# Nanobody replacements against a bacterial SCP2 domain-containing protein

The target is a bacterial SCP2 domain-containing protein.

Target sequence: MAEVKVKEGEELNGLGVILKETMDKNLQDPGKYRAVEKLNASVVIRETSSRVAVTLHFRRGEIEIQNDAIERPTAYQEAGFENLAYISSGQLSPTWALLTGKMRVRGNLLTLLKISRIMVLKG

Starting nanobody, numbered sequentially rather than by an antibody scheme: QLQLVESGGGLVQAGGSMRLSCAASGFTLNDLTGWHRQAPGKQRELVAKILGSDTEYDDSVKGRFTISRDNTKNTVYLQMNSLKVEDTAVYYCAAAVRFGEWWRAYWGQGTQVTVSS

Predicted complex (target, then binder):
């Protein structure tokens, strides 16, 4: 059973707890798991007002989450809490968020689009 | 300097077809490009997007609309078939362009599509 592993010795911040819960639910869907199964990347997600961040590590079928941003991730995205919540609930598409400036993105765009399949509860 | 220009809109009867074009100048359409539409009184919504060989469509247009790219013309198309009155909207082309490490969005001015019954 696929699940996101927490980095050894860490207690996830609030953003991390919510993201892990959402991703664990989505990973029970084989199609969504296959969308990220072969990915080898690191992704930083940051909430802009609090500056709270997590890093996701995708290691070809293994997914790990840790607190805080790492240096030089494969991809980086940041958005305010409201916009992250709208994306997670399916009310705001990641593409629309990028194109209207509700989300800022750095690095590999394809990586971020692939992981969106497991970060949205209704998609 | 950097521009997206839509063309191909107009009046069409329900059931008809129309092809929209989005041509870029000042940069190459190699990355995320998409079509959005805004009907009167509604928010602008995604219709179709293309990145590499990956395409995605809104459920309301699946099977009727096709997005494609012609790299020799630096142009992205939206082929619209089996048009319905509810497809009436201003259609906007948008592209993400990479400057250094960051992505920026560019939008066209829009082209009106009107579907009459």
């Amino acid at each position: 059973m696929a699940e996101v592993k927490v980095k050894e010795g860490e207690e996830l911040n609030g953003l991390g707890v919510i993201l892990k819960e959402t991703m664990d639910k989505n990973l029970q869907d084989p199609g969504k798991y296959r969308a990220v199964e072969k990915l080898n990347a690191s992704v930083v997600i940051r909430e802009t007002s609090s500056r709270v961040a997590v890093t996701l590590h995708f290691r070809r079928g293994e997914i790990e989450i840790q607190n805080d941003a790492i240096e030089r991730p494969t991809a980086y995205q940041e958005a305010g809490f409201e916009n992250l919540a709208y994306i997670s609930s399916g009310q705001l598409s990641p593409t629309w968020a990028l194109l209207t400036g509700k989300m800022r993105v750095r690095g590999n765009l394809l990586t971020l689009l692939k992981i969106s399949r497991i970060m949205v509860l209704k998609g | 300097q950097l521009q997206l220009v839509e063309s191909g809109g107009g009046l069409v009867q329900a059931g008809g077809s129309m092809r929209l074009s989005c041509a870029a100048s000042g940069f190459t359409l190699n990355d995320l490009t998409g079509w959005h539409r805004q009907a009167p009184g509604k928010q602008r919504e995604l219709v179709a997007k293309i990145l590499g060989s990956d395409t995605e469509y809104d459920d309301s247009v699946k099977g009727r609309f096709t997005i494609s790219r012609d790299n020799t013309k630096n142009t992205v198309y939206l082929q619209m078939n089996s048009l319905k009155v509810e497809d009436t909207a201003v259609y906007y082309c948008a592209a993400a362009v990479r400057f250094g490490e960051w992505w920026r969005a560019y939008w066209g001015q829009g082209t009106q599509v009107t579907v009459s019954s």

Every structure and every shift in binding described here comes from computation, not from measurement.

## Round 1

In the binder's CDR3 loop, R98 rests against target G107, and W102 lies across target Y76, R104, V105 and R106. What happens with R98→F and W102→Y together?

The predicted effect is negative, so the starting design remains the incumbent, the best so far. No reliable bound arrangement emerges, and this round cannot separate the two replacements.

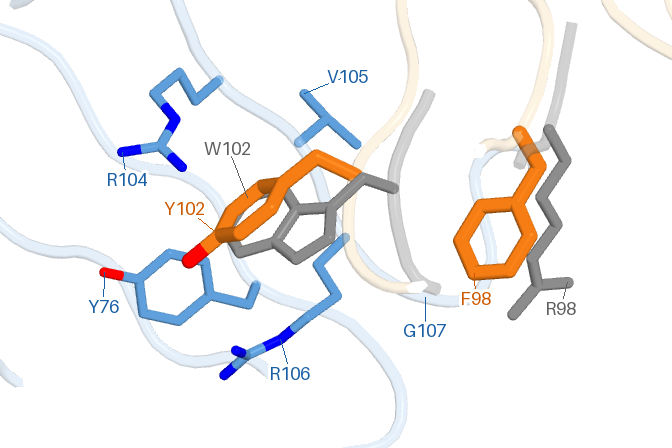
R98→F and W102→Y beside target Y76 and R104 through G107, with old side chains gray, new ones orange and target residues blue. Each close-up shows one of several predicted models, with close polar atoms joined by dashes; the text follows the consensus of the predictions, so the two can differ.

## Round 2

Binder A96, in CDR3, only grazes target L98, L99 and L109. How does A96→L fare?

The predicted effect is neutral, and the incumbent stays. Leucine settles against those target leucines, but binder L32 loses target L109 and binder L51 loses target L110. The gains and losses may cancel.

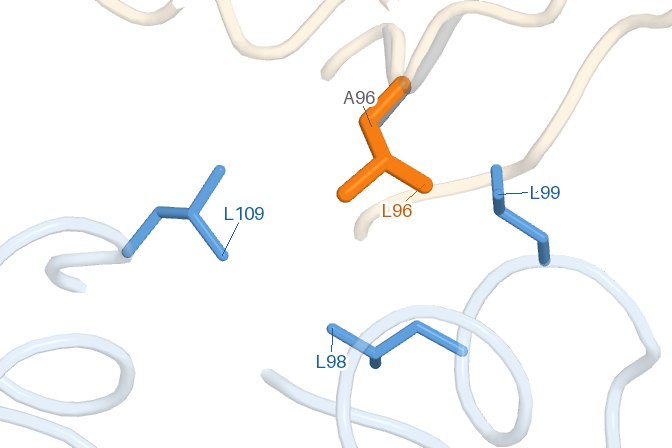
A96→L among target L98, L99 and L109.

## Round 3

Binder W102 covers the target's strand residues Y76, R104, V105 and R106. What does W102→F do?

It has a negative predicted effect and is dropped. The binder cannot be placed with confidence, suggesting that a smaller aromatic ring covers this surface inadequately.

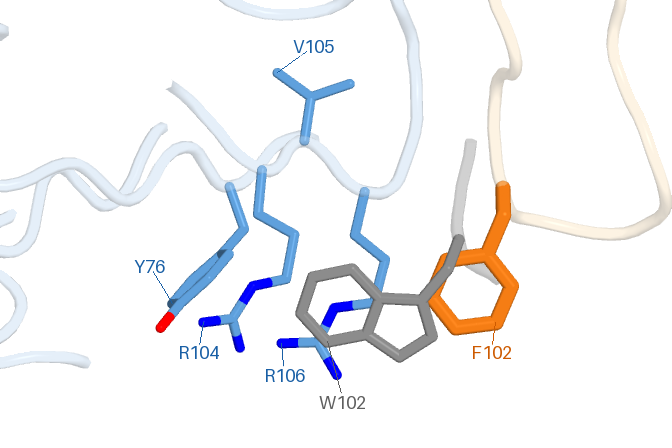
W102→F near target Y76, R104, V105 and R106.

## Round 4

What if W102→Q puts a polar side chain where the binder's tryptophan meets those same strands?

The predicted effect is negative, and tryptophan stays. There is no dependable complex to inspect, but flexible glutamine presumably misses the broad, flat contact that tryptophan offers.

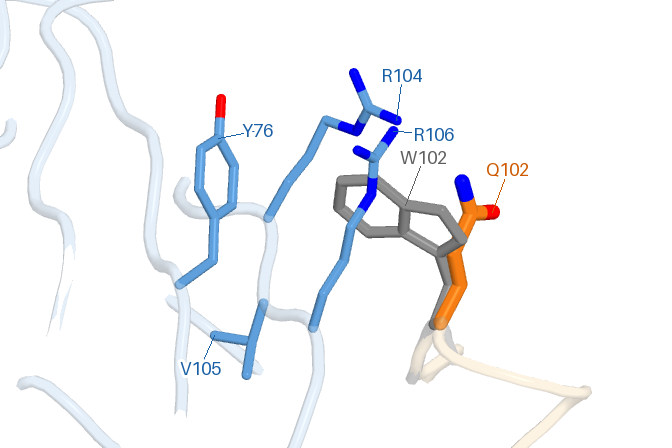
W102→Q beside target Y76, R104, V105 and R106.

## Round 5

Binder E101, in CDR3, leans on target R106 and shares a backbone hydrogen bond with target G107. What follows from E101→Y?

The incumbent holds, because the predicted effect is negative. The variant's placement is uncertain. An acidic side chain may suit the positively charged arginine better than a neutral ring does.

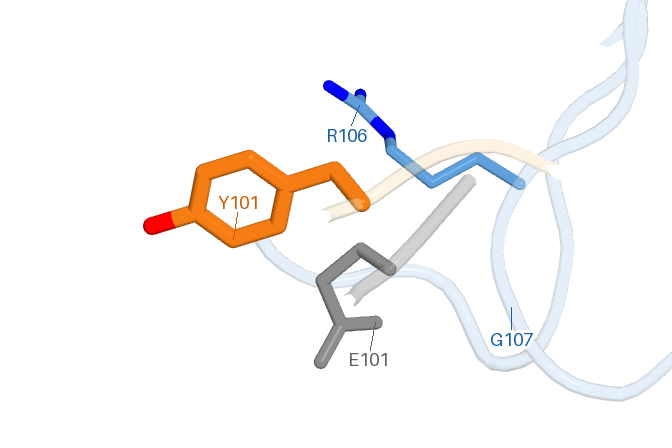
E101→Y next to target R106 and G107.

## Round 6

How does W102→Y fare alone, at the binder's contact with target Y76 and R104 through R106?

Its predicted effect is negative, and it is discarded. No convincing complex forms in the model even with binder R98 intact. A ring bearing a hydrogen-bond donor apparently cannot substitute for tryptophan's larger indole.

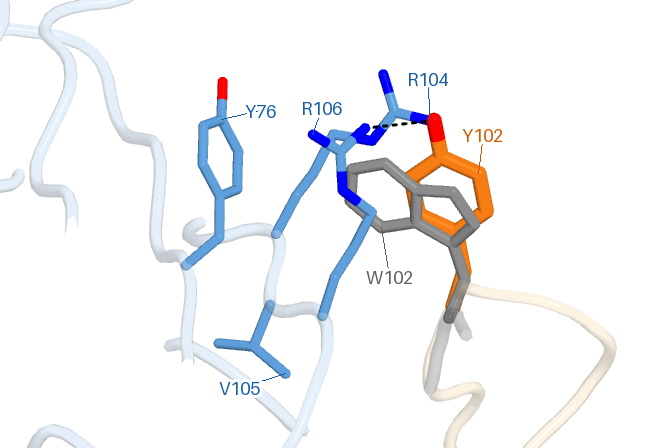
W102→Y with target Y76, R104, V105 and R106.

## Round 7

W102→I offers a branched aliphatic side chain to the target strands that binder W102 covers. What is the result?

The predicted effect is negative, leaving the incumbent in place. The binding geometry is unresolved, but hydrophobicity alone seems insufficient. Broad aromatic faces often stack well against arginines such as target R104 and R106.

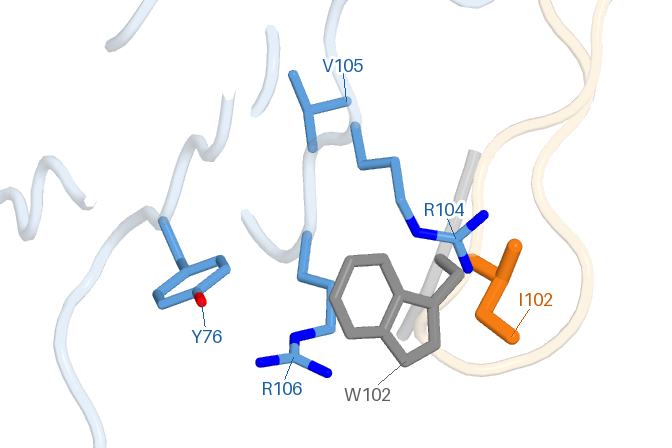
W102→I facing target Y76, R104, V105 and R106.

## Round 8

Next to binder W102 on the strands, binder W103 touches target V105 and L109 and hydrogen-bonds to the backbones of target V105 and G107. What do W102→F and W103→L do jointly?

The pair has a negative predicted effect and is set aside. It yields no trustworthy complex. Since W102→F is unfavorable alone, this says little about position 103.

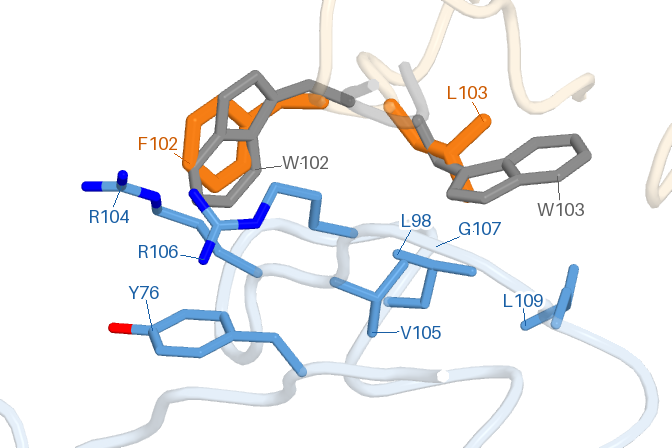
W102→F and W103→L amid target Y76, L98, R104 through G107, and L109.

## Round 9

What about W103→L by itself, where the binder's tryptophan meets target V105, G107 and L109?

Here too the predicted effect is negative, and W103 is retained. The model finds no secure placement. Leucine could still pair through its backbone, so the likely losses are the indole's surface and its hydrogen bond to target G107.

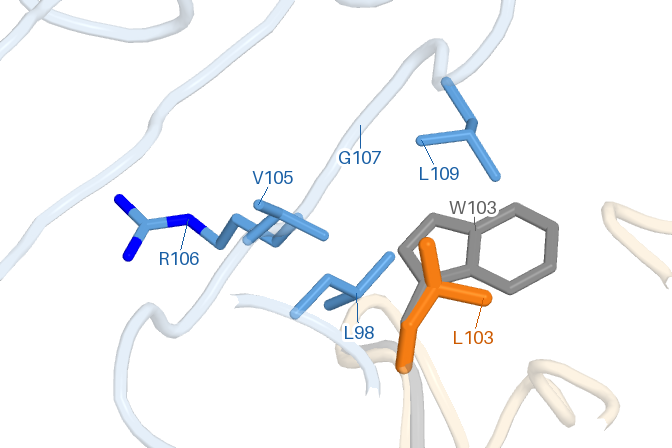
W103→L near target L98, V105, R106, G107 and L109.

## Round 10

Binder L51, in CDR2, sits against the target's helical L110 and L113. How does L51→V turn out?

The predicted effect is positive, and this variant becomes the incumbent. Valine keeps target L113 and releases L110, while binder L32 gains contact with target T95. The shorter side chain may let neighboring loops seat more comfortably.

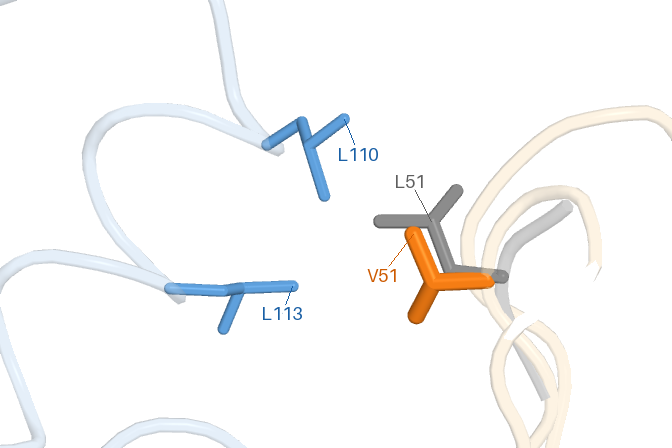
L51→V beside target L110 and L113.

## Round 11

Binder D54, also in CDR2, has no lasting contact with the target. What does D54→Y bring?

It brings a negative predicted effect and is not kept. Tyrosine reaches target L110, but binder L32 loses target T95 and binder R98 loses target G107. Accommodating the ring may shift the binder away from more useful contacts.

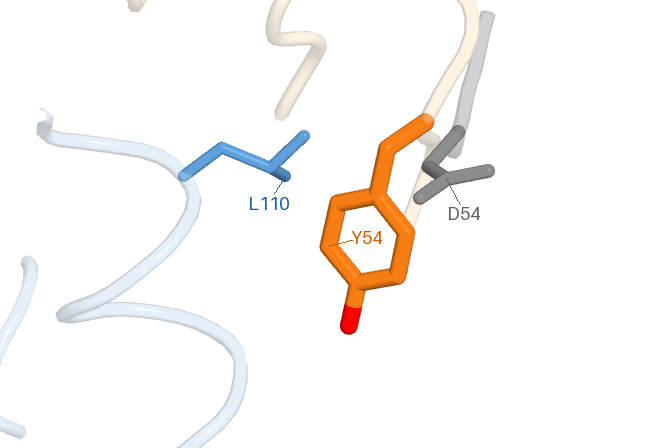
D54→Y next to target L110.

## Round 12

Binder L32, in CDR1, touches target T95, while binder A96 skims target L98, L99 and L109. What comes of L32→V with A96→D?

The predicted effect is strongly negative, and neither is adopted. No credible bound structure results. Burying a charge among leucines is a plausible cause, although shortening residue 32 may contribute.

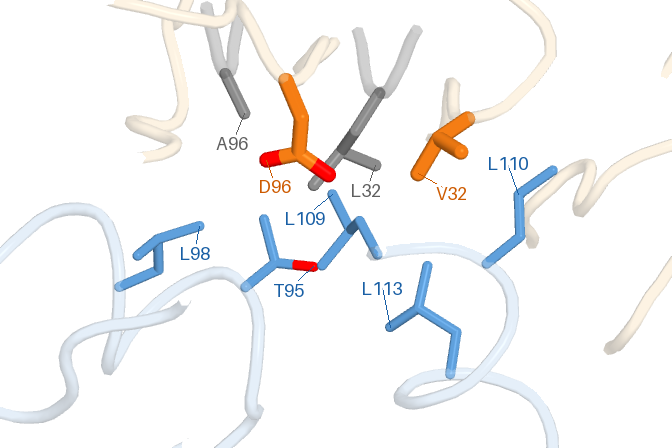
L32→V and A96→D among target T95, L98, L109, L110 and L113.

## Round 13

What happens when A96→P replaces the binder alanine that just brushes target L98, L99 and L109?

A positive predicted effect makes this the new incumbent. Proline nestles against target L98 and L109, binder D31 gains target L110, and binder L32 gains target L113. Its compact ring may fill the nonpolar space and stiffen CDR3 without displacing neighbors as leucine appears to.

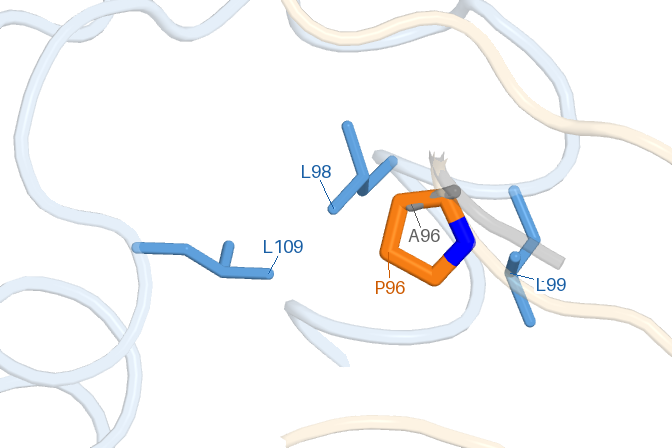
A96→P with target L98, L99 and L109.

## Round 14

Binder V51 rests on target L113. With proline now at binder position 96, how does the reversal V51→L fare?

Its predicted effect is strongly negative, so valine stays. Leucine scarcely reaches target L113, binder D31 loses target L110, and binder A94 loses target L99. The longer side chain probably fits poorly and disturbs the wider interface.

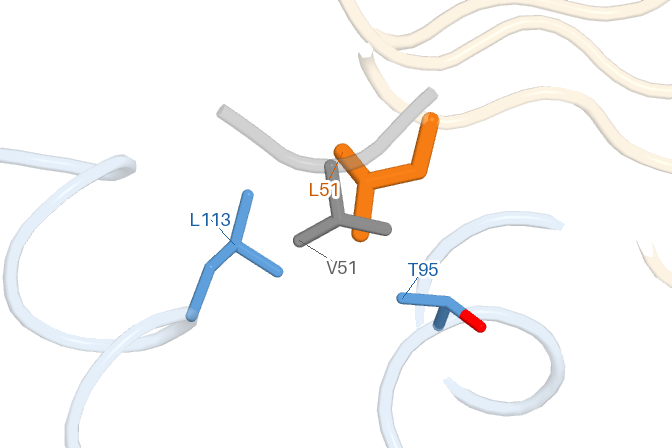
V51→L near target T95 and L113.

## Round 15

Binder N30, in CDR1, lightly brushes target L109, and the binder's own R104, in CDR3, makes no steady target contact. What do N30→S and R104→T do together?

The predicted effect is positive, and both join the incumbent. Binder S30 still only grazes target L109, and T104 gains no stable partner. The contacts do not explain the gain, and neither replacement can be credited alone.

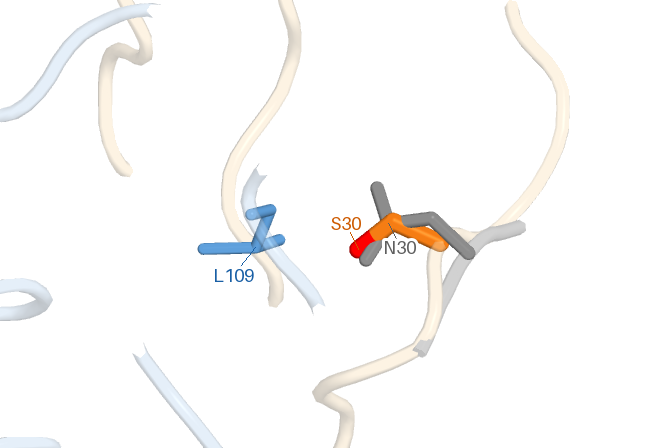
N30→S beside target L109.

## Round 16

Binder E101 now forms a salt bridge with target R106, besides lying against it and bonding to the backbone of target G107. What does E101→Y do in this setting?

The predicted effect is negative, and glutamate remains. Tyrosine preserves the packing and the backbone hydrogen bond but loses the salt bridge, which points to charge as the important feature.

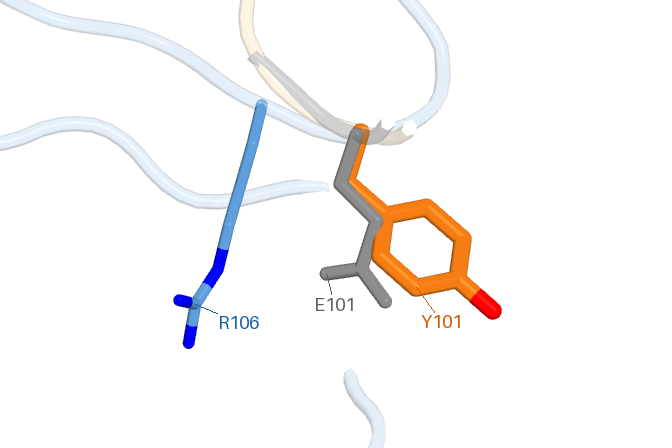
E101→Y facing target R106.

## Round 17

How does E101→D fare, shortening the binder residue that pairs with target R106 and G107?

The predicted effect is essentially nil, so the incumbent keeps E101. Aspartate retains the packing, salt bridge and backbone hydrogen bond. Charge seems to matter more here than exact length.

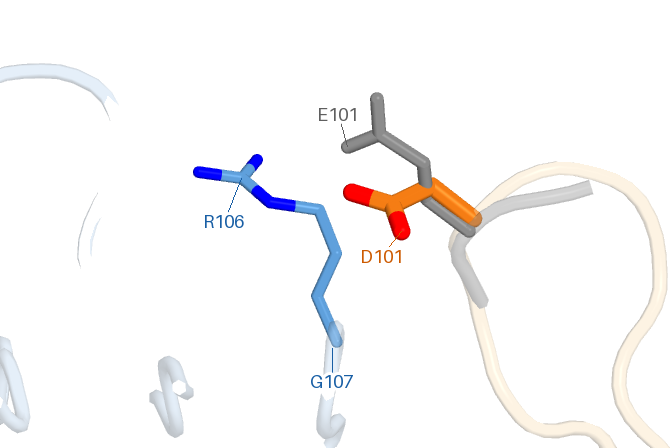
E101→D beside target R106 and G107.

## Round 18

V51→T exchanges a methyl for a hydroxyl where binder V51 meets target L113. What is the outcome?

The replacement is rejected, with a strongly negative predicted effect. Threonine still touches target L113, so the contacts alone do not explain the drop. A hydroxyl probably pays a price for leaving water to face leucine.

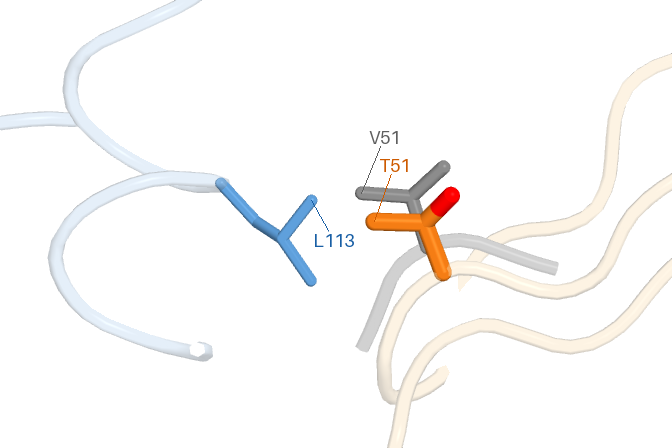
V51→T against target L113.

## Round 19

Binder L32 contacts target T95 and L113, while binder E101 holds target R106 and G107. What results from L32→I with E101→Y?

The predicted effect is strongly negative, and the incumbent stands. Isoleucine keeps the old contacts and adds target L109, but tyrosine only skims target V105, R106 and G107, without the salt bridge or backbone bond. The drop exceeds that of E101→Y alone, so isoleucine may add strain in this combination.

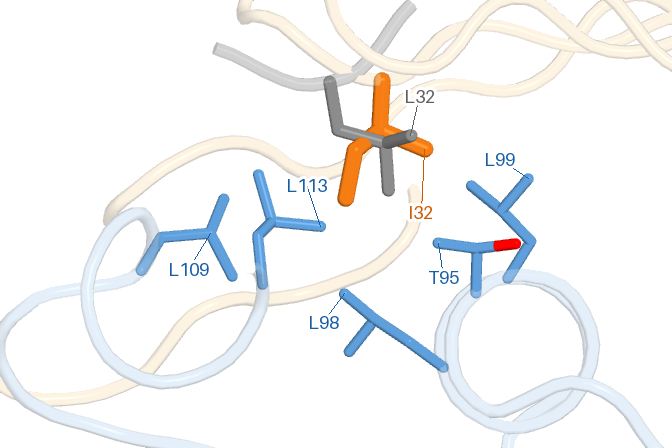
L32→I among target T95, L98, L99, L109 and L113.

## What the predictions favor

The best design of the series is the incumbent from round 15, carrying N30→S, L51→V, A96→P and R104→T. Its predicted binding is far better than the start's, and its interface is modelled with confidence.

Final sequence: QLQLVESGGGLVQAGGSMRLSCAASGFTLSDLTGWHRQAPGKQRELVAKIVGSDTEYDDSVKGRFTISRDNTKNTVYLQMNSLKVEDTAVYYCAAPVRFGEWWTAYWGQGTQVTVSS

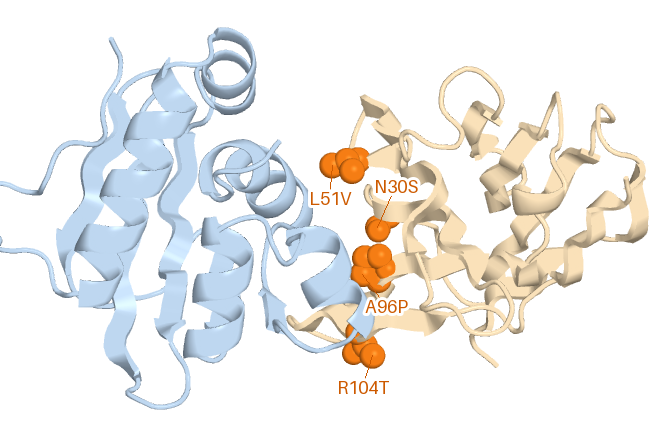
The whole final complex, with the target pale blue, the binder pale orange and side chains that differ from the start as orange spheres.

Along the target's strands, the predictions favor tryptophan at binder positions 102 and 103, with backbone hydrogen bonds from CDR3 to target V105 and G107. Binder position 101 does best with an acid, glutamate or aspartate, opposite target R106.

Against the target's leucine-rich helices, they favor compact nonpolar side chains: binder V51 on target L113 and binder P96 on target L98. Binder L32 touches target T95 and L113 but is never varied alone, and binder S30 and T104 are supported only as a pair.

Other modelled contacts go untested. Binder H36, R44 and W107 meet target W96, binder A94, A105 and W107 meet target L99, binder D31 touches target L110, and binder K49 hydrogen-bonds to target T95.

On the binder, the predictions argue against shrinking either CDR3 tryptophan, placing tyrosine at 54 or 101, making 51 longer or polar and, less certainly, putting a charge at 96. An added contact appears to offer little when it costs others nearby.